Biochemist: The target is the bacterial flagellar secretion chaperone FliS: MVNAAYAVNAYTQTKVTTAYNPVDLIIMLYDGATDFLEKAATAIKMKEVVVKIKYIDKTMAIIEELLKALNFEVGGEIALNLQNLYLHMMRELVLANAKNDINKINHVISLLRNLREAWVQIRNQV

The starting antibody Fv is: VH: QVQLQQPGSELVRPGASVKLSCKASGYIFGTEPIHWVKQRPGQGLEWIGNILPILIHTNYNEKFKRKATLTVDTSSNTAYMELSSLTSEDSAVYFCTVLEEGYWGQGTSVTVSS VL: DVVMTQTPLSLPVSLGDQASISCRSSQSILDSDGNNSFHWYLQKPGQSPKLLIYKVSNRASGVPDRFSGSGSGTDFTLKISRVEAEDLGVYFCSQRLGSLVTFGGGTKLEIK

Backbone model:
């Protein structure tokens, strides 16, 4: 039976200096990325180019750290699934930045929210 | 356009197992749970369980924990439900669905007969 | 376990009538994030269920405005202001609290 511990293995080799529960850190990173993307979407509406770029870059940095932290040896297929999704998010954000495309930003936000909900359910089982 | 493709019917013998497929297209497979739902003739809908493909995370209705096994092949965008130790009570239509987004497969009619 | 009790089980109507279908949960389905994951589906004969109303009151794409949903807490209602022949079938409510889903028992809308 696949359970919550299997999914957590995608990140279990990452040490967290400020928290004991690595799932809580993942959730915090998703929340930070979502917040930055909401600010980027607002900046597009307000035609504030420098602010848009700032918050898309901050989001990209979070996704890059999530990519770097993946443990493929222990995380297996889940780590590969997450890698593919994060790369998709990064491609969408590059296009959103170039084209001022709020729909692509909202798409990435929806993916982060779906992932967040899944990790919350896993946290409650571990 | 989102589609969930299921085979139309399966005829199986009592005591055997069957593995039902649900192939997704038209959306990013993996971030939405795939739910499985049973409907016997003239009866309502029973939730069997779900799987979130990206994390391979499953939840089951307690009634089905020893009957159904949910798996996924993310490389083919396909979810699977295996039903074991089939009896006549397992004869039903089985749907896969992205329930809260409203995408439903057409259902697979499983007939368990001697 | 959340039990969804749906009434009536059968609702015979004439075309043009108003119809009202009720669904009650055995406990509040408001989650800790403030969401009511409560939905209405219509299953026409020989077809898969189709989403009508999501999150209590939001019409799904392509659903006519004669359908409306309301409710909160434990009591939820689907109304059809003027029933048309295409509305016939079985209506199901669903809820999700956490990771587990339950359906109501269904209401058959039929022409008398």
């Amino acid at each position: 039976m696949v359970n919550a511990a299997y999914a957590v293995n995608a990140y279990t080799q990452t040490k967290v200096t400020t928290a004991y529960n690595p799932v809580d850190l993942i959730i915090m990173l998703y929340d930070g990325a979502t917040d930055f993307l909401e600010k980027a979407a607002t900046a597009i509406k307000m035609k504030e180019v420098v602010v848009k770029i700032k918050y898309i870059d901050k989001t990209m940095a979070i996704i890059e750290e999530l990519l770097k932290a993946l443990n493929f040896e222990v995380g297996g297929e889940i780590a590969l699934n997450l890698q593919n999704l994060y790369l998709h998010m990064m491609r969408e954000l590059v296009l959103a930045n170039a084209k001022n495309d709020i729909n692509k930003i909202n798409h990435v936000i929806s993916l982060l929210r779906n992932l967040r909900e899944a990790w919350v359910q896993i946290r409650n089982q571990v | 356009q989102v589609q969930l493709q299921q085979p139309g019917s399966e005829l199986v013998r009592p005591g055997a197992s069957v593995k039902l497929s649900c192939k997704a297209s038209g959306y990013i497979f993996g971030t939405e749970p795939i739910h499985w739902v049973k409907q016997r003739p003239g009866q309502g809908l029973e939730w069997i369980g779900n799987i979130l493909p990206i994390l391979i995370h499953t939840n089951y209705n307690e009634k089905f924990k020893r009957k159904a096994t949910l798996t996924v092949d993310t490389s083919s965008n396909t979810a699977y439900m295996e039903l074991s130790s089939l009896t006549s009570e397992d004869s039903a239509v089985y749907f896969c669905t992205v329930l809260e987004e409203g995408y439903w497969g057409q259902g697979t009619s499983v007939t368990v007969s001697s | 376990d959340v039990v969804m009790t749906q009434t009536p089980l059968s609702l015979p109507v004439s075309l043009g009538d108003q119809a009202s279908i009720s669904c009650r949960s055995s406990q509040s389905i408001l989650d800790s994030d403030g969401n009511n994951s409560f939905h209405w589906y219509l299953q026409k004969p020989g077809q898969s269920p189709k989403l009508l109303i999501y999150k209590v009151s939001n019409r799904a794409s392509g659903v006519p405005d004669r359908f409306s949903g309301s409710g909160s807490g434990t009591d939820f209602t689907l109304k059809i202001s003027r029933v048309e022949a295409e509305d016939l079938g079985v209506y199901f409510c669903s809820q999700r609290l956490g990771s587990l889903v339950t359906f109501g028992g269904g209401t058959k809308l039929e022409i008398k």

How does it sit?

Structural biologist: It lies across the target's helices. Every structure and change in binding here comes from computation on predicted interfaces, not from measurement. Binder residues are marked HC or LC for heavy or light chain, numbered sequentially along each; unmarked residues are the target's. CDR-H2 meets the surface around N81, L82 and W119, CDR-H1 reaches H88, L111 and N114, and CDR-L3 touches E117 and Q121.

Biochemist: The first trial is LC R96G, at an arginine that forms a salt bridge with E117. What happens?

Structural biologist: The score is essentially unchanged, so the start remains the current lead. Glycine makes no lasting contact. The bridge may be worth little because water competes for both charges.

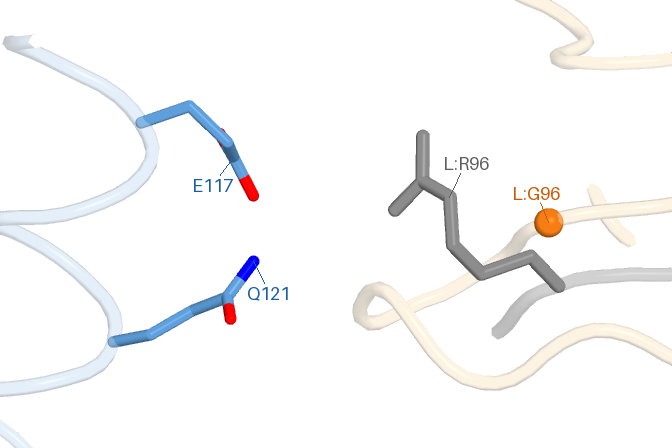
LC R96G near E117 and Q121, with the old side chain gray, the new one orange and target residues blue. Dashes in these pictures mark polar contacts in a single prediction; the text counts only contacts that most of the models share.

Biochemist: What about HC L55S, where leucine rests against L82 and W119?

Structural biologist: It is expected to hurt badly, and the model cannot place the antibody reliably. Small, polar serine probably leaves that hydrophobic patch unfilled.

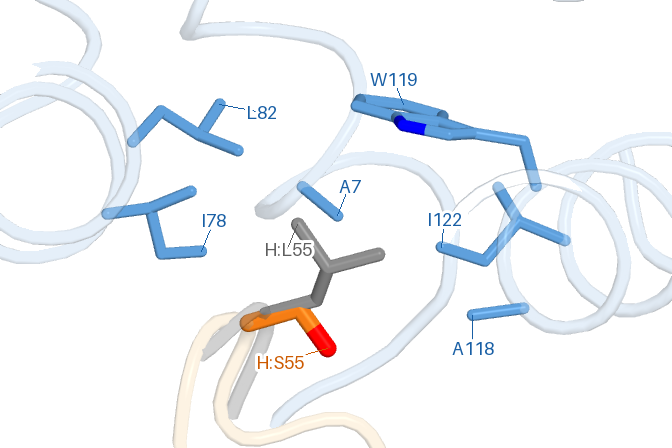
HC L55S laid onto the earlier pose, near L82 and W119.

Biochemist: And HC L55I, at the same leucine?

Structural biologist: It is inferior by the score. Isoleucine touches I78, L82 and A118 but loses W119. Branching nearer the backbone seems to fit less well, despite similar hydrophobicity.

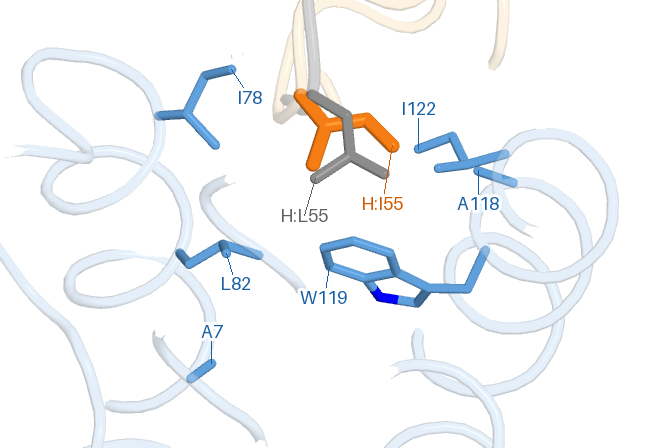
HC L55I near I78, L82, A118 and W119.

Biochemist: How does LC R96A do, replacing the partner of E117?

Structural biologist: It is expected neither to help nor to hurt, and the current lead stays. Alanine has no stable contact either, again suggesting a dispensable salt bridge.

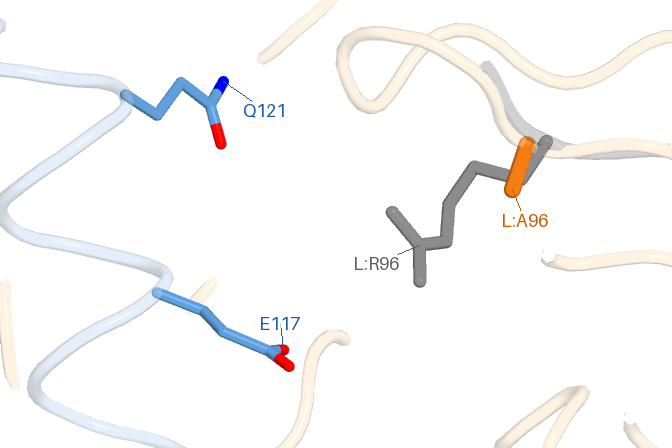
LC R96A near E117 and Q121.

Biochemist: Next come HC P53A, I54L and L55K together. The first two positions hydrogen-bond to N81 through their backbones; HC I54 also contacts N81, L82, L85 and L115, and HC L55 contacts L82 and W119.

Structural biologist: The set is predicted to destabilize the complex greatly, leaving no trustworthy pose. Lysine's charge in a hydrophobic site is a suspect, but this trial cannot separate the three.

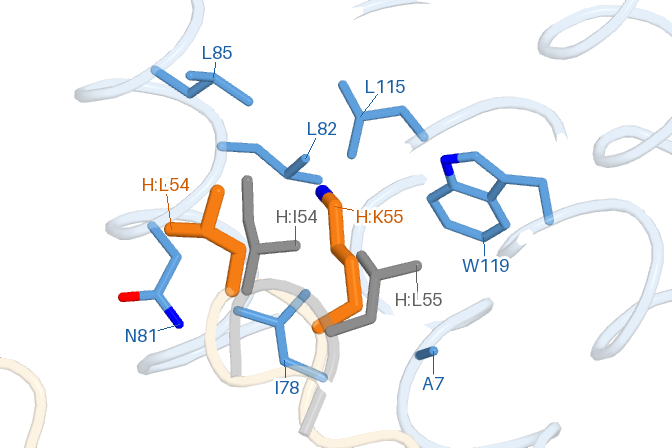
HC L55K and I54L laid onto the earlier pose, near N81, L82 and W119.

Biochemist: What if HC L55E puts an acid where leucine meets L82 and W119?

Structural biologist: That is far inferior by the score, and the placement becomes uncertain. Burying a carboxylate among nonpolar groups probably costs too much hydration.

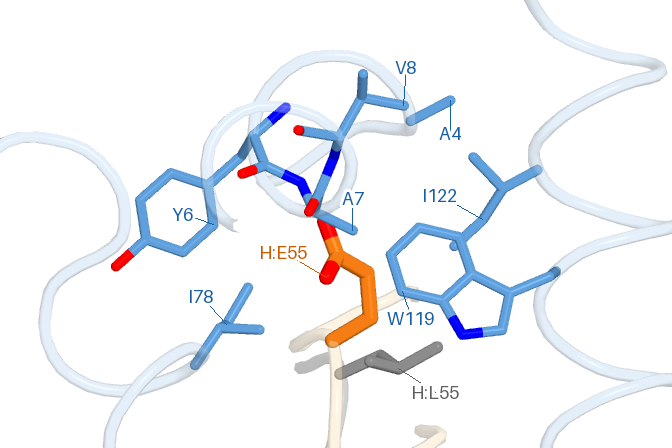
HC L55E laid onto the earlier pose, near I78, W119 and I122.

Biochemist: Take HC I56N with LC R96H and G98Y. The isoleucine lies against E77 and I78, the arginine pairs with E117, and the glycine grazes Q121.

Structural biologist: Together they are expected to hurt severely. No dependable pose emerges, so contacts cannot explain it. Lost nonpolar packing or crowding by tyrosine could contribute.

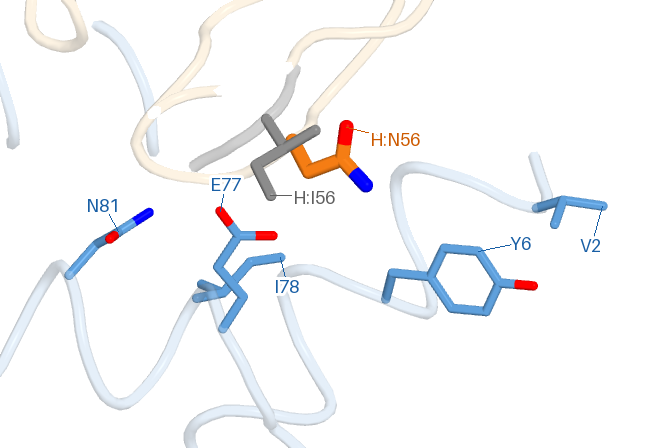
HC I56N near E77, I78 and N81.

Biochemist: And HC T31Y, HC I56K and LC G98Y? The original residues touch L111, the E77 and I78 pair, and, faintly, Q121, respectively.

Structural biologist: This combination is predicted to destabilize the complex, and its pose is unresolved. It alters the same isoleucine and glycine as the previous trial, but neither is tested alone.

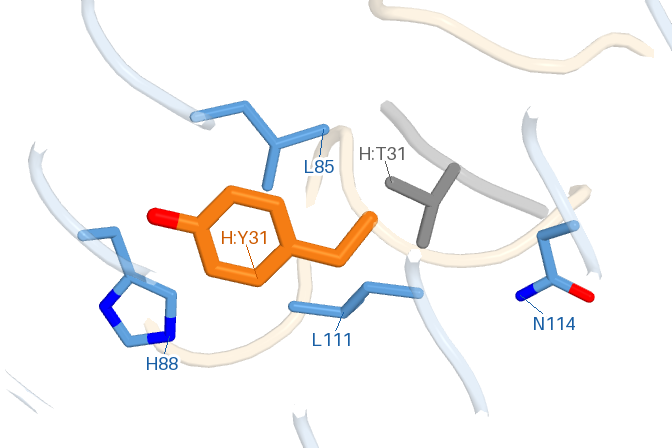
HC T31Y near L85, H88, L111 and N114.

Biochemist: What does HC H57F do, where histidine sits against I122?

Structural biologist: It is expected to help greatly and becomes the current lead. Phenylalanine keeps I122 and adds N3, Q121 and Q125, while HC T58 gains hydrogen bonds to N3. A larger, nonpolar ring probably covers this helix surface better.

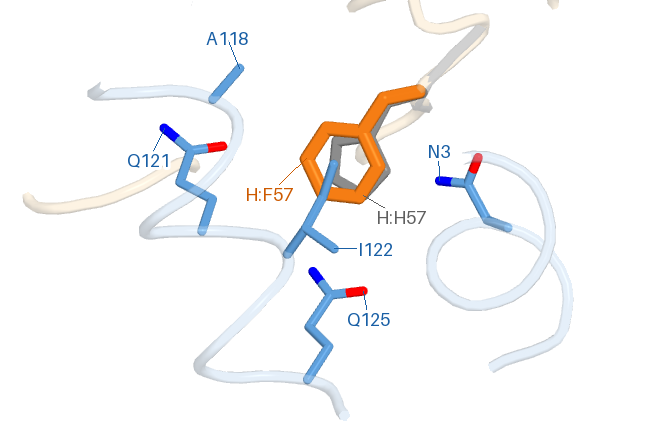
HC H57F near N3, Q121, I122 and Q125.

Biochemist: On that background, how does HC L55K fare alone, replacing the leucine against L82 and W119?

Structural biologist: It is predicted to destabilize the complex sharply, with no reliable placement. Since both lysine and glutamate do poorly, the site appears to resist either charge.

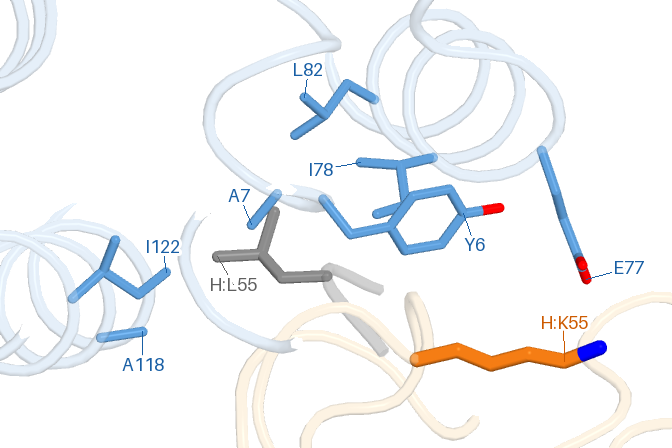
HC L55K laid onto the earlier pose, near I78, L82 and I122.

Biochemist: And HC L55M, at that same contact?

Structural biologist: By the score it is inferior. Methionine still reaches L82 and W119, so the contacts leave the loss unexplained. Its flexible chain may cost more to hold still.

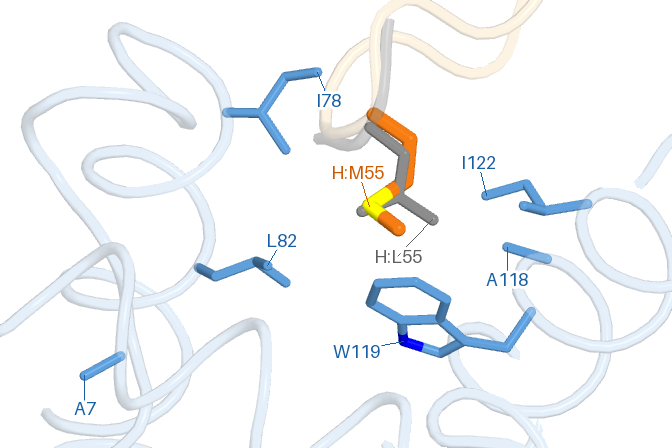
HC L55M near L82 and W119.

Biochemist: Consider HC I28T, P53Q and I54L. HC I28 touches H88, the proline now only brushes N81, and HC I54 has its N81 hydrogen bond and packing with N81, L82, L85 and L115.

Structural biologist: They are expected to hurt considerably. Leucine preserves its predecessor's contacts, glutamine's backbone bonds to N81, and LC D33 gains a salt bridge with R116. However, the H88 contact goes, as does the HC T58 backbone bond to N3. Removing proline might loosen the loop, though no single cause is established.

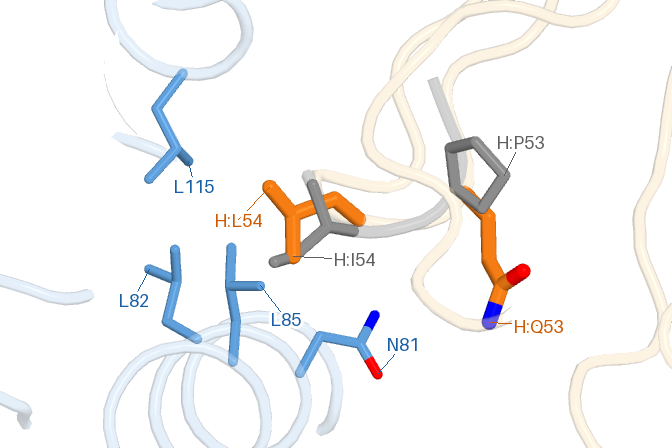
HC I54L and P53Q near N81, L82, L85 and L115.

Biochemist: How about HC F29P, HC I54T and LC S99A? The phenylalanine has no consistent target contact, the isoleucine holds N81 and those three leucines, and the serine touches Q121.

Structural biologist: The trio is superior by the score, and all three carry forward into the current lead. Proline contacts L111, and alanine keeps Q121. Threonine retains the backbone bond and packing with N81 and L82, but gives up L85 and L115. HC T31 shifts from L85 to L115, HC L55 also gains L115, and HC N59 hydrogen-bonds to Q121. The loops may settle more snugly, but the credit cannot be divided.

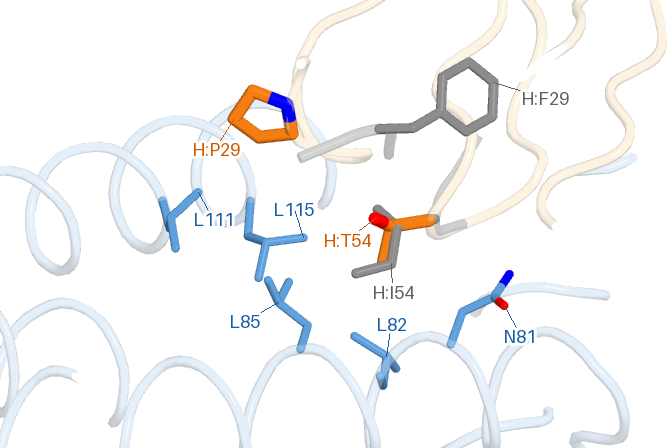
HC I54T and F29P near N81, L82 and L111.

Biochemist: Next are HC T31L, L55F and T58S. HC T31 touches L115, HC L55 touches L82, L115 and W119, and HC T58 hydrogen-bonds to N3.

Structural biologist: The predicted result is a strongly destabilized complex. Phenylalanine adds A118 and I122, the new leucine meets L111, and serine scarcely reaches N3. Despite some gains nearby, HC P29 loses L111, and both HC F57 and the LC G98 backbone lose Q121. The added bulk may push neighbors out of position.

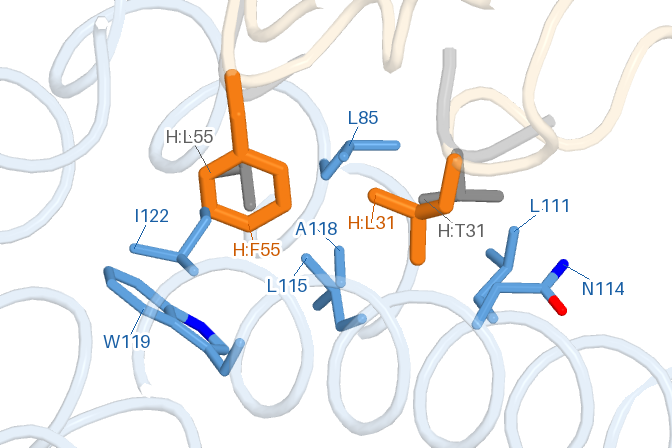
HC L55F and T31L near L111, L115, W119 and I122.

Biochemist: What about HC F57I? That ring currently spans N3, A4, Q121, I122 and Q125.

Structural biologist: It is far inferior by the score. Isoleucine reaches only A118 and I122, and the hydrogen bonds from HC N59 to Q125 and LC G98 to Q121 disappear. Hydrophobicity alone seems insufficient without the broad ring.

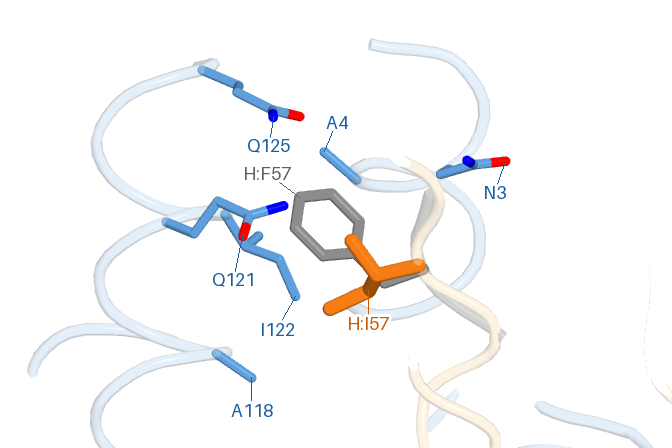
HC F57I near A118, Q121, I122 and Q125.

Biochemist: And HC L52V, where leucine only skims A118?

Structural biologist: This substitution is predicted to stabilize the complex and joins the current lead. Valine makes firmer contact with A118, perhaps because a shorter side chain lets the loop approach more closely.

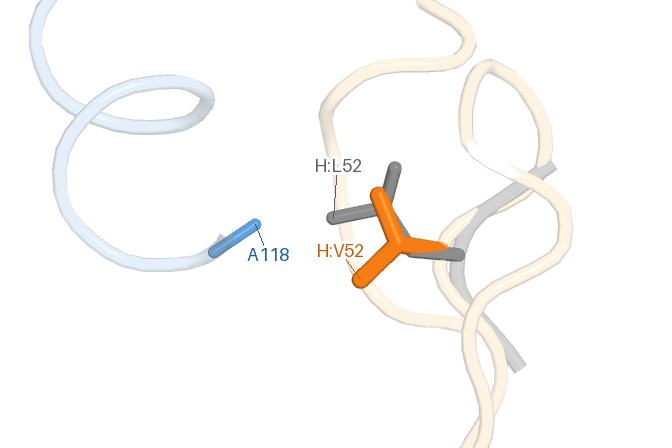
HC L52V near A118.

Biochemist: Then there are HC Y27F, V52I and L55K. The tyrosine rests on H107, the valine on A118, and the leucine on L82, L115 and W119.

Structural biologist: These are expected to hurt a great deal, and no credible pose results. Lysine does comparable harm alone, so little can be concluded about the other two.

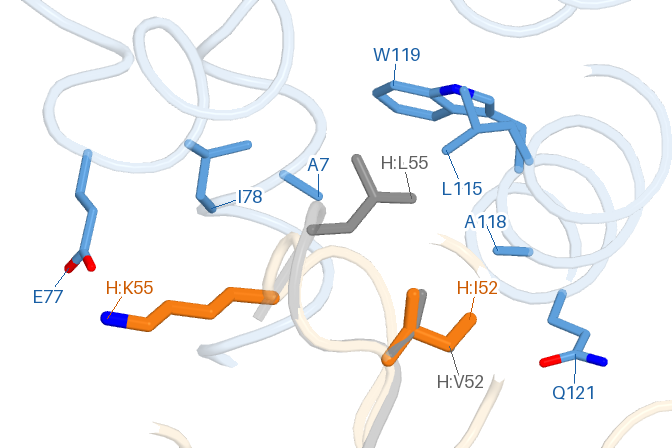
HC L55K and V52I laid onto the earlier pose, near L115, A118 and W119.

Biochemist: Which design is best overall?

Structural biologist: The one carrying HC F29P, L52V, I54T and H57F with LC S99A. It is far superior to the start by the score, and its interface is predicted with confidence.

Its sequence is: VH: QVQLQQPGSELVRPGASVKLSCKASGYIPGTEPIHWVKQRPGQGLEWIGNIVPTLIFTNYNEKFKRKATLTVDTSSNTAYMELSSLTSEDSAVYFCTVLEEGYWGQGTSVTVSS VL: DVVMTQTPLSLPVSLGDQASISCRSSQSILDSDGNNSFHWYLQKPGQSPKLLIYKVSNRASGVPDRFSGSGSGTDFTLKISRVEAEDLGVYFCSQRLGALVTFGGGTKLEIK

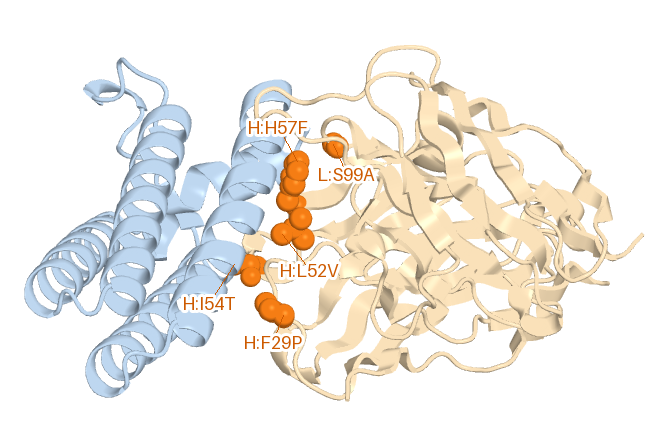
The final complex, with the target pale blue, the binder pale orange and side chains differing from the start as orange spheres.

Biochemist: So what does this target want from a binder?

Structural biologist: The predictions favor a closely fitted, largely nonpolar CDR-H2. They prefer leucine at HC 55 against L82, L115 and W119, phenylalanine at HC 57 across Q121, I122 and Q125, and compact valine at HC 52 against A118. HC P29, HC T54 and LC A99 are favored as a set.

Around that core, the model retains HC I56 against E77 and I78, plus hydrogen bonds from the HC 54 backbone to N81, HC E32 to N114, and HC N59 to Q121 and Q125. The LC R96 salt bridge appears optional, at least in the starting design.

The predictions argue most strongly against charged or small polar side chains at HC 55, where even isoleucine and methionine fall short, and against exchanging the HC 57 ring for a branched aliphatic side chain.